Editing a minibinder against a Streptomonospora anti-sigma regulatory factor

The target is an anti-sigma regulatory factor (Ser/Thr protein kinase) from Streptomonospora, or possibly one domain of it.

Target sequence: MTVGRLPRKQTSPTQQVSDEGESYVAKGSLSLPRRIPSTPLGRHSVLFGHEPDQISAARSWAWRTSGLGYDHADSLLLVLSELHTNAIRHTASGLPGGTVRIDLERLPDRGLRVSVTDQGPRPGAATTVPTPASADLFTDLVTEESGRGLDLVASLSRDWGWHRDDSGTGVTVWAEFDRP

Starting binder: MPYFLAADPDGDLWVVADDPMDPEELRRAADELLREHLAIEAKYRRRVRRYRRLFGLDGRRRRRRR

Structure prediction before any mutation:
């Protein structure tokens, strides 16, 4: 995997070109986000870190990967960003070391599916409330102060749903869109 | 997609690619990705404002009853 920092006009070459050599090269190749090798054909996956700044990078990635003109991608991007933001705000994905997996998949019916997989409830949040901790988390994901998360997903996608991740820890929320 | 834009934990932007790139290829990819990123972000912000307006999330207006 090749990783390169975006060019800057300022000259701080010593910070970017360290004489410590090998450790910097290894460090640069291990940073998130990281593409996850994907089969079957037409499925693309990236693991993003916990930083909110990655939400805008994920939009650019999803737009490029979708192959859609922006007039046809805006619903997908709105929904993706809502799901991504909720993962960062309300799950362990937003804590230091946390990750968010995003999948974009071309479907046999020519539709597109976007999926956001979080890392589950934050430590301590699930220990004292035995009743619907996951329901509370889901409610928090979609009823933040705006109160419109699920409304946005339902109004802008042709279908959506969620399931617990196969690892048993996180939740995957997915949404589907038609392609022109 | 041979490459895409990403942010690292320090907030710096990176080009992520499957294959090695020489410096000129990397610079061209970085310029392309940044230009696209800025354009997408501008359009996205406009779409968010329109969405919020349609659903009354940005200075909700009173509705007349019918």
């Amino acid at each position: 995997m090749t990783v390169g920092r975006l060019p800057r006009k300022q000259t701080s070459p010593t910070q970017q070109v360290s004489d410590e050599g090998e450790s910097y090269v290894a460090k640069g190749s291990l940073s998130l986000p990281r593409r996850i090798p994907s089969t079957p054909l037409g499925r693309h996956s990236v693991l993003f870190g916990h930083e909110p700044d990655q939400i805008s990078a994920a939009r650019s990635w999803a737009w490029r990967t979708s192959g859609l003109g922006y007039d046809h991608a805006d619903s997908l991007l709105l929904v993706l960003s809502e799901l991504h933001t909720n993962a960062i705000r309300h799950t362990a994905s937003g804590l230091p070391g946390g990750t968010v997996r995003i999948d974009l998949e071309r479907l046999p019916d020519r539709g597109l599916r976007v999926s956001v997989t979080d890392q589950g409830p934050r430590p301590g949040a699930a220990t004292t409330v035995p009743t619907p901790a996951s329901a509370d988390l889901f409610t928090d994901l979609v009823t933040e102060e705006s109160g419109r998360g699920l409304d946005l997903v339902a109004s802008l996608s042709r279908d959506w749903g969620w399931h617990r991740d196969d690892s048993g820890t996180g939740v995957t929320v997915w949404a589907e869109f038609d392609r022109p | 997609m041979p490459y895409f834009l990403a942010a690292d934990p320090d907030g710096d932007l990176w080009v992520v690619a499957d294959d090695p790139m020489d410096p000129e290829e990397l610079r061209r990819a970085a310029d392309e990705l940044l230009r696209e990123h800025l354009a997408i972000e501008a359009k996205y912000r406009r779409r968010v404002r329109r969405y919020r307006r349609l659903f009354g999330l940005d200075g909700r207006r009173r509705r007349r009853r019918r």

All structures and outcomes here are computed predictions, and none has been checked by experiment.

Trial 1. Problem: The starting binder is the first parent, the best design so far. What does H37I/V48A do to it? Solution: Predicted affinity falls, so the edits are dropped. On the binder's helix, H37 packs against target S56 and hydrogen-bonds to S60, whereas isoleucine only rests against S60. Binder position 48 grazes target L78 either way. The lost hydrogen bond is a plausible cause, though the pose also shifts.

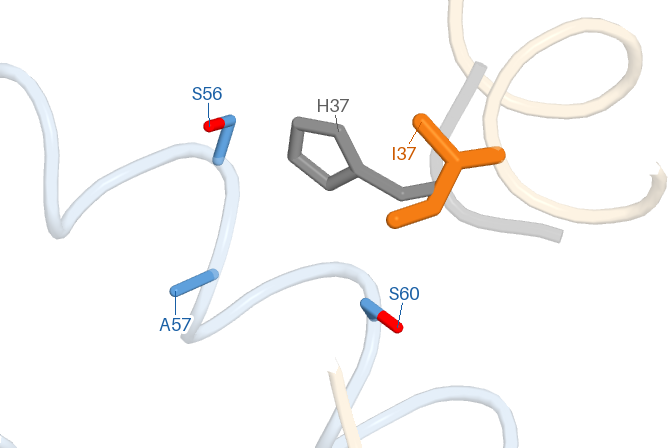
H37I near target S56, A57 and S60, with the old side chain gray, the new one orange and target residues blue. The close-ups each come from a single predicted structure, whose polar contacts are dashed; the text goes by what most predictions agree on, which may be fewer bonds.

Trial 2. Problem: How do the loop edits M1E/P20I fare? Solution: Predicted affinity holds steady, and the parent stays. Binder position 1 loses a backbone hydrogen bond to target R35 but still lies against R64. Binder position 20 only brushes target T2, before and after.

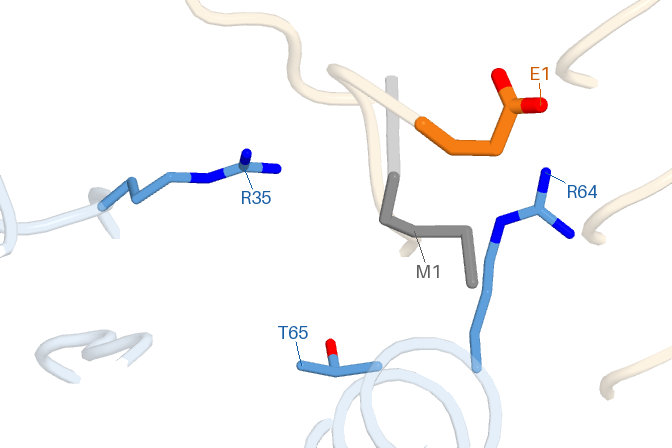
M1E beside target R35, R64 and T65.

Trial 3. Problem: What follows from I40V/K43I in the helix? Solution: Predicted affinity rises, and this design becomes the parent. Binder I40 touches target W63 and Y70; the smaller valine, in a shifted pose, meets R59, W63 and L77. Binder I43 keeps lysine's contact with target Y70 and adds D74 and L77. Compact nonpolar side chains seem to suit this largely hydrophobic patch, even though binder Y44 loses its hydrogen bond to target S81. Neither edit can be credited alone.

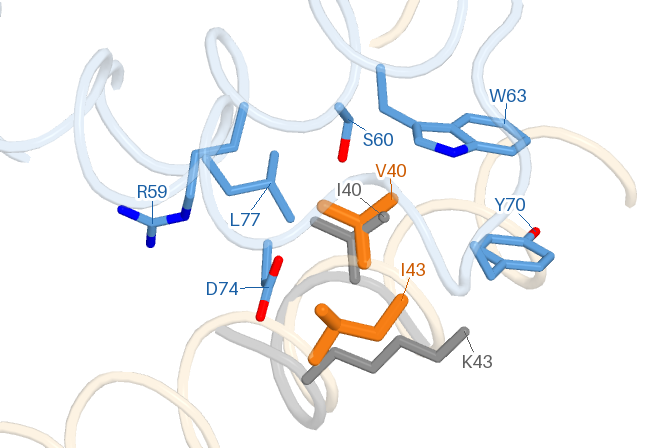
I40V/K43I among target R59, W63, Y70, D74 and L77, with the old binder laid onto the new pose.

Trial 4. Problem: What is the effect of W14Y/D19E? Solution: There is little change in predicted affinity, and neither edit is kept. On the binder's second strand, W14 leans on target Y24, while tyrosine only skims Y24, L32 and P33. Binder loop position 19 has no lasting contact in either form. Close packing with target Y24 appears dispensable.

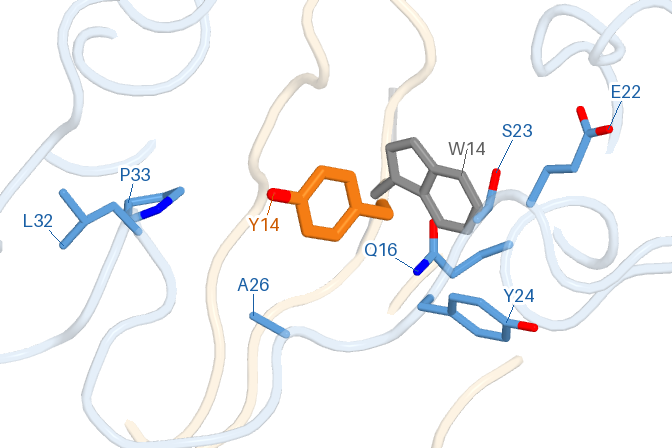
W14Y near target Y24, L32 and P33.

Trial 5. Problem: How does W14F/D18F compare with the parent? Solution: Predicted affinity is about level, so the parent stands. Binder loop residue D18 trades its salt bridge with target R35 for packing against P33, R34, R35, V46 and W61. The pose shifts, binder position 14 moves from target Y24 to K9 and D53, and binder F4 leaves target P33 and V46. The new ring at 18 may simply take over surface already covered.

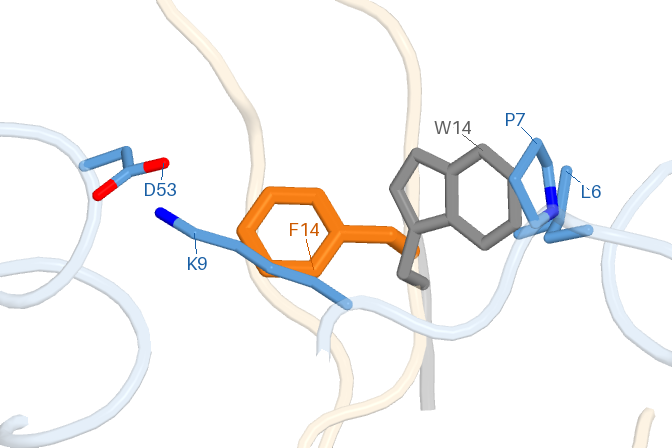
W14F near target K9 and D53, with the old binder laid onto the new pose.

Trial 6. Problem: What happens with F4E/E41A? Solution: Predicted affinity falls sharply, and the pair is discarded. In the parent, first-strand F4 nestles among target P33, R35, V46 and W61, while the binder's helical E41 touches target S56 and forms a salt bridge with R59. The variant cannot be placed reliably. Charge in a mostly nonpolar site, the missing salt bridge, or both could be responsible.

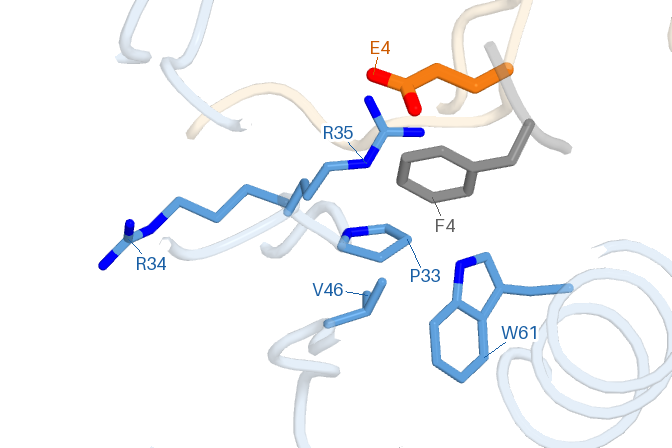
F4E among target P33, R35, V46 and W61, with the variant laid onto the parent's pose.

Trial 7. Problem: Where does L26E/R47K in the helix lead? Solution: Predicted affinity hardly moves, and the parent is retained. Like arginine, binder K47 pairs with target D74 and contacts L78, and it also reaches L156. Binder E26 merely grazes target G4 and R5. Either positive side chain seems to serve at 47.

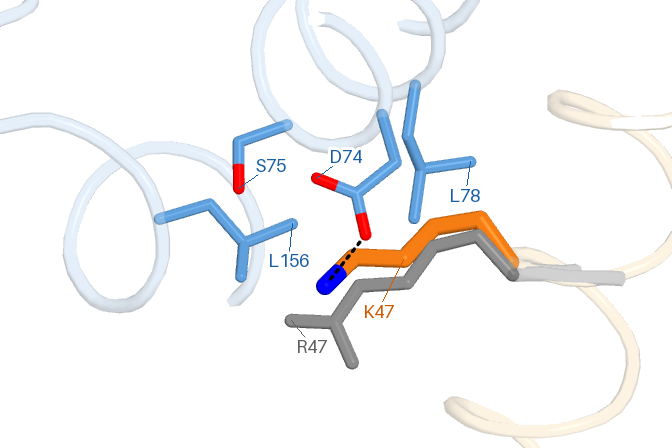
R47K beside target D74, L78 and L156.

Trial 8. Problem: What does L5F/D58E do? Solution: Predicted affinity falls, and both edits are left behind. Binder strand position 5 scarcely reaches target A57 with either side chain, and binder helix position 58 makes no stable contact. The pose shifts, but the contacts do not explain the loss.

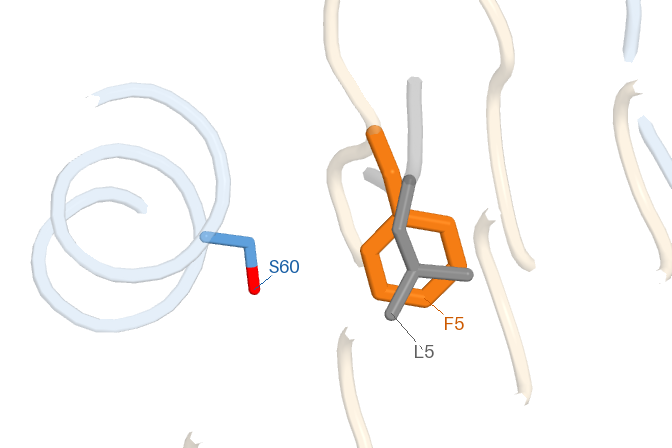
L5F near target S60.

Trial 9. Problem: How does the parent respond to P2V/E36K? Solution: A large fall in predicted affinity rules the pair out. Binder loop residue P2 only brushes target R35, but the binder's helical E36 lies against target W63 and forms a salt bridge with R64. No trustworthy pose emerges for the variant. Lysine would put a positive charge beside that arginine, making E36K the likelier cause.

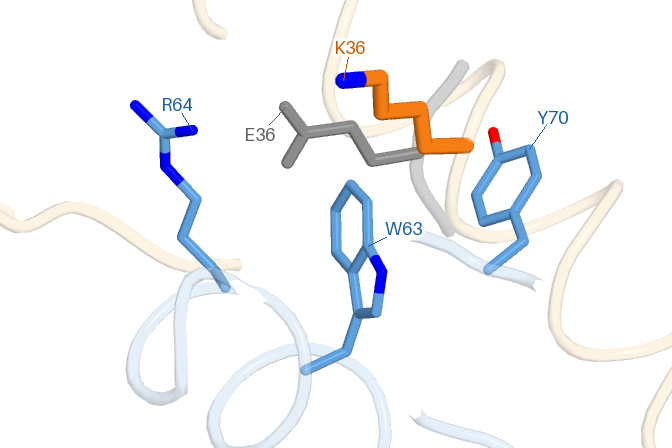
E36K beside target W63, R64 and Y70.

Trial 10. Problem: What comes of A39K/E41I in the helix? Solution: Predicted affinity falls steeply, and the parent stays. The variant's placement is uncertain. Lysine may crowd target Y70, where binder A39 fits, and isoleucine cannot reproduce the salt bridge from binder E41 to target R59. As in trial 6, losing E41 accompanies a large fall, though neither trial isolates it.

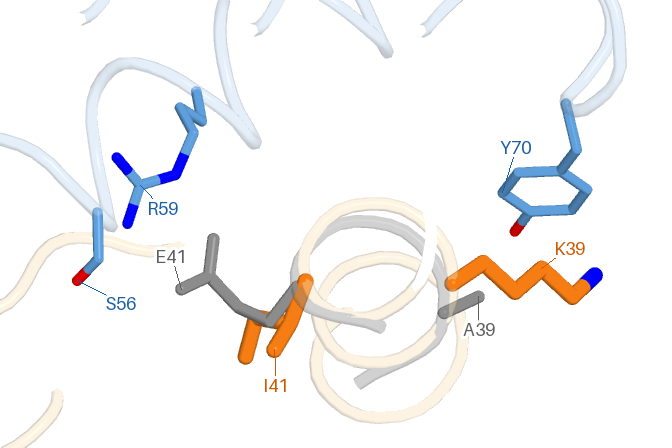
A39K/E41I near target S56, R59 and Y70, with the variant laid onto the parent's pose.

Trial 11. Problem: How does A17L/L33Q fare? Solution: Predicted affinity falls a long way, so neither edit is kept. On the binder's second strand, L17 gains only a glancing contact with target T2. On its helix, L33 packs against target R64, which glutamine hardly reaches, and binder E32 loses its salt bridge to that arginine. Leucine may help hold target R64 in place.

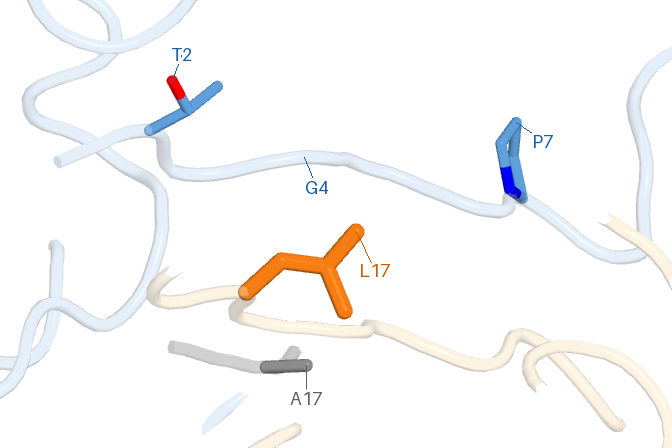
A17L near target T2, G4 and P7.

Trial 12. Problem: What is the result of F4Y/E32A? Solution: Predicted affinity falls, leaving the parent in place. Binder Y4 hydrogen-bonds to the backbone of target R35 and keeps W61, but gives up packing with P33, R35 and V46. Binder A32 cannot form glutamate's salt bridge with target R64. Either loss could outweigh the new bond.

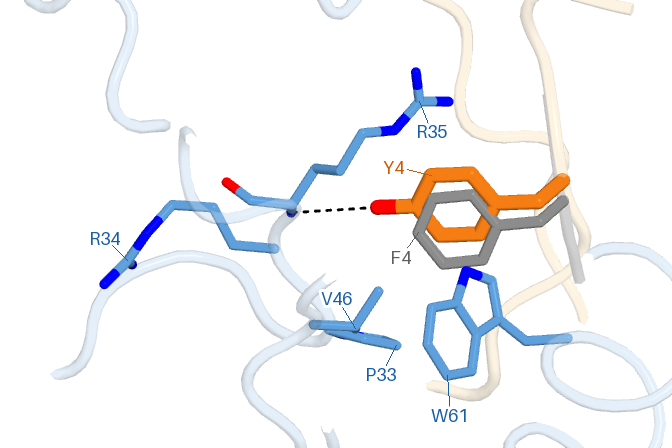
F4Y among target P33, R35, V46 and W61.

Trial 13. Problem: What happens with P2E/A7I? Solution: Predicted affinity rises, and both edits join the parent. Where proline only grazes target R35, binder E2 forms a salt bridge. On the binder's first strand, A7 touches target D53, whereas isoleucine, in a shifted pose, packs against A57 and makes a backbone hydrogen bond to Q54. Charge pairing and fuller nonpolar packing may both contribute.

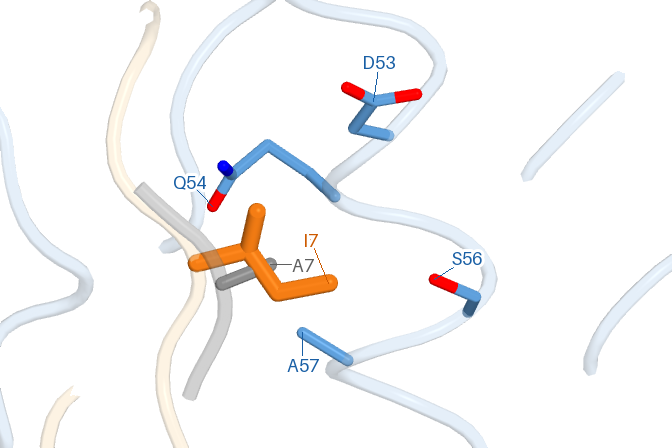
A7I beside target D53, Q54 and A57.

Trial 14. Problem: How does F4D/R52L compare with this parent? Solution: Predicted affinity falls, and the edits are dropped. Binder D4 gains a salt bridge with target R35 but loses the ring's packing, and binder Y3 and I7 lose backbone hydrogen bonds to the target. Binder helix position 52 has no persistent contact either way. A charge pair apparently cannot replace the ring.

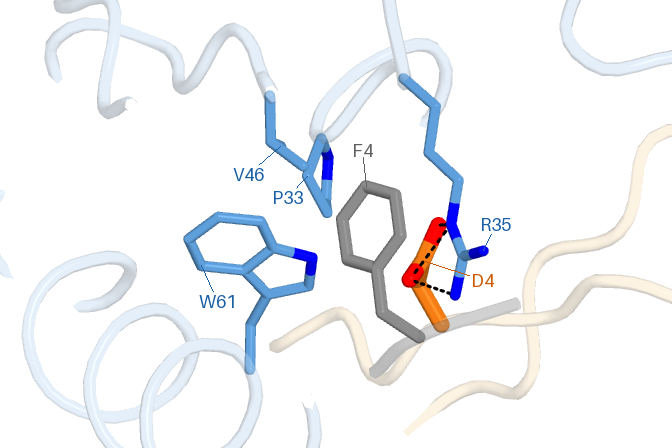
F4D among target P33, R35, V46 and W61.

Trial 15. Problem: What does P9S/L13P do? Solution: Predicted affinity is essentially unchanged, and the parent carries on. Binder loop position 9 keeps target E51 but lets go of S31. On the binder's second strand, L13 skims target R5 and L6, while proline settles against P7. Small gains and losses may cancel.

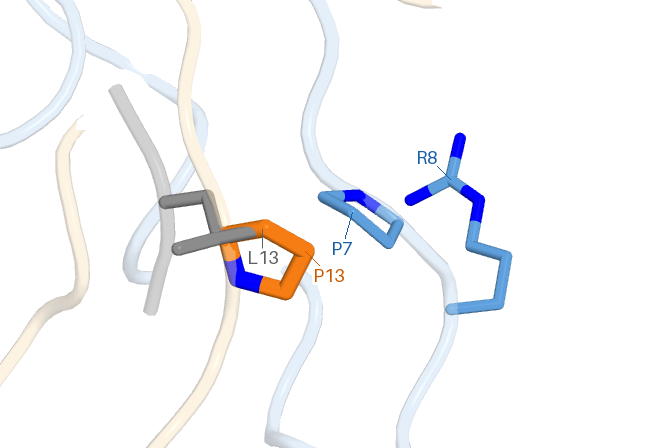
L13P near target P7 and R8.

Trial 16. Problem: What follows from F4P/Y51K? Solution: Predicted affinity falls heavily, and the pair is rejected. Of phenylalanine's partners, binder P4 retains only target R35, and nearby binder E2 loses its salt bridge. On the binder's helix, K51 keeps tyrosine's contact with target L152, adding L78 and a salt bridge with E82. That points toward proline, which lacks the aromatic ring and can distort a strand.

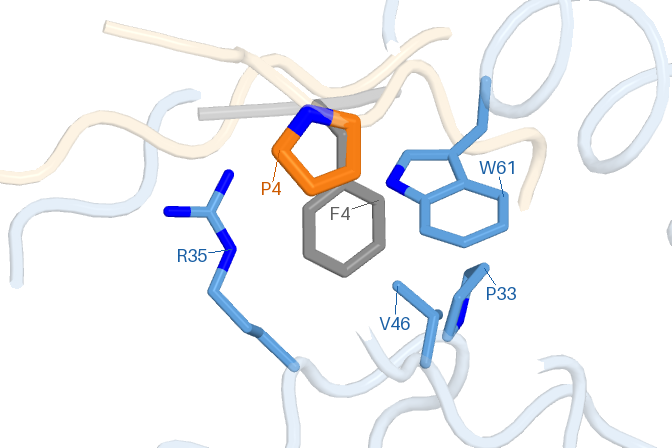
F4P among target P33, R35, V46 and W61.

Trial 17. Problem: What is the effect of E36W/Y44K in the helix? Solution: Predicted affinity falls far below that of the parent, which stays. No reliable pose is found. Tryptophan removes the charge that pairs with target R64. Binder Y44 lies across target R59, L77, L78 and S81, where lysine would bring positive charge to an arginine and two leucines. Both edits could hurt.

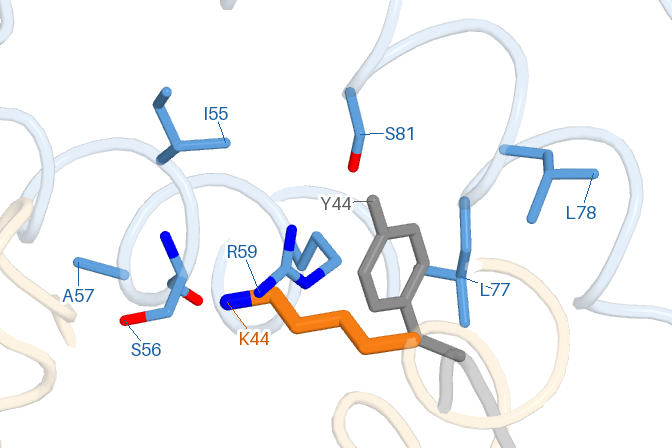
Y44K near target R59, L77, L78 and S81, with the variant laid onto the parent's pose.

Trial 18. Problem: How does R27Y/E36Q in the helix fare? Solution: Predicted affinity stays about the same, and the edits are not adopted. Binder Q36 still rests on target W63 and replaces the salt bridge to R64 with a hydrogen bond. Binder position 27 gains only a faint contact with target P7. A neutral hydrogen-bond acceptor thus seems enough at 36.

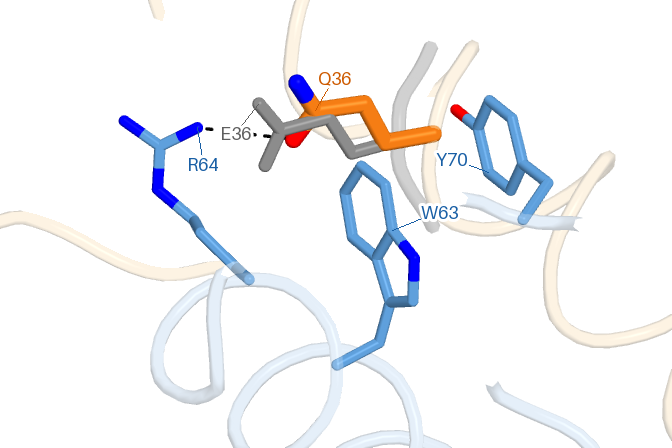
E36Q beside target W63, R64 and Y70.

The best design carries P2E/A7I/I40V/K43I. Its predicted affinity is far above the starting binder's, and its interface is modelled with confidence.

Final binder: MEYFLAIDPDGDLWVVADDPMDPEELRRAADELLREHLAVEAIYRRRVRRYRRLFGLDGRRRRRRR

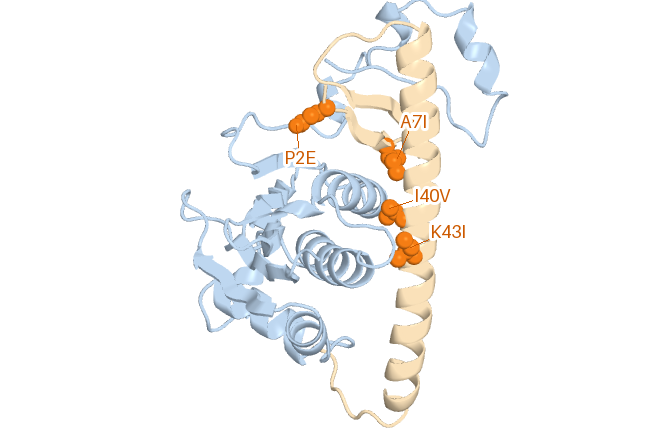
The final complex, with the target pale blue, the binder pale orange and side chains that differ from the start as orange spheres.

Because edits come in pairs, what this target wants at each position is an inference. Around the binder's first strand, the predictions favor phenylalanine at 4 against target P33, R35, V46 and W61. They also favor glutamate at 2 facing target R35, together with isoleucine at 7 against target A57.

Along the binder's helix, they favor nonpolar V40 and I43 and aromatic Y44 over target W63, Y70, L77 and L78. Polar partners border this patch: binder H37 for target S60, binder E41 for target R59, and arginine or lysine at 47 for target D74. Target R64 is best met by binder E32, L33, and glutamate or glutamine at 36.

The predictions disfavor replacing binder F4 with tyrosine, an acid or proline, putting lysine or tryptophan at 36, removing the acid at 41, or making 33 or 44 more polar. Binder positions 1, 9, 13 and 18 to 20 tolerate the edits tried, and 14 accepts other aromatic rings.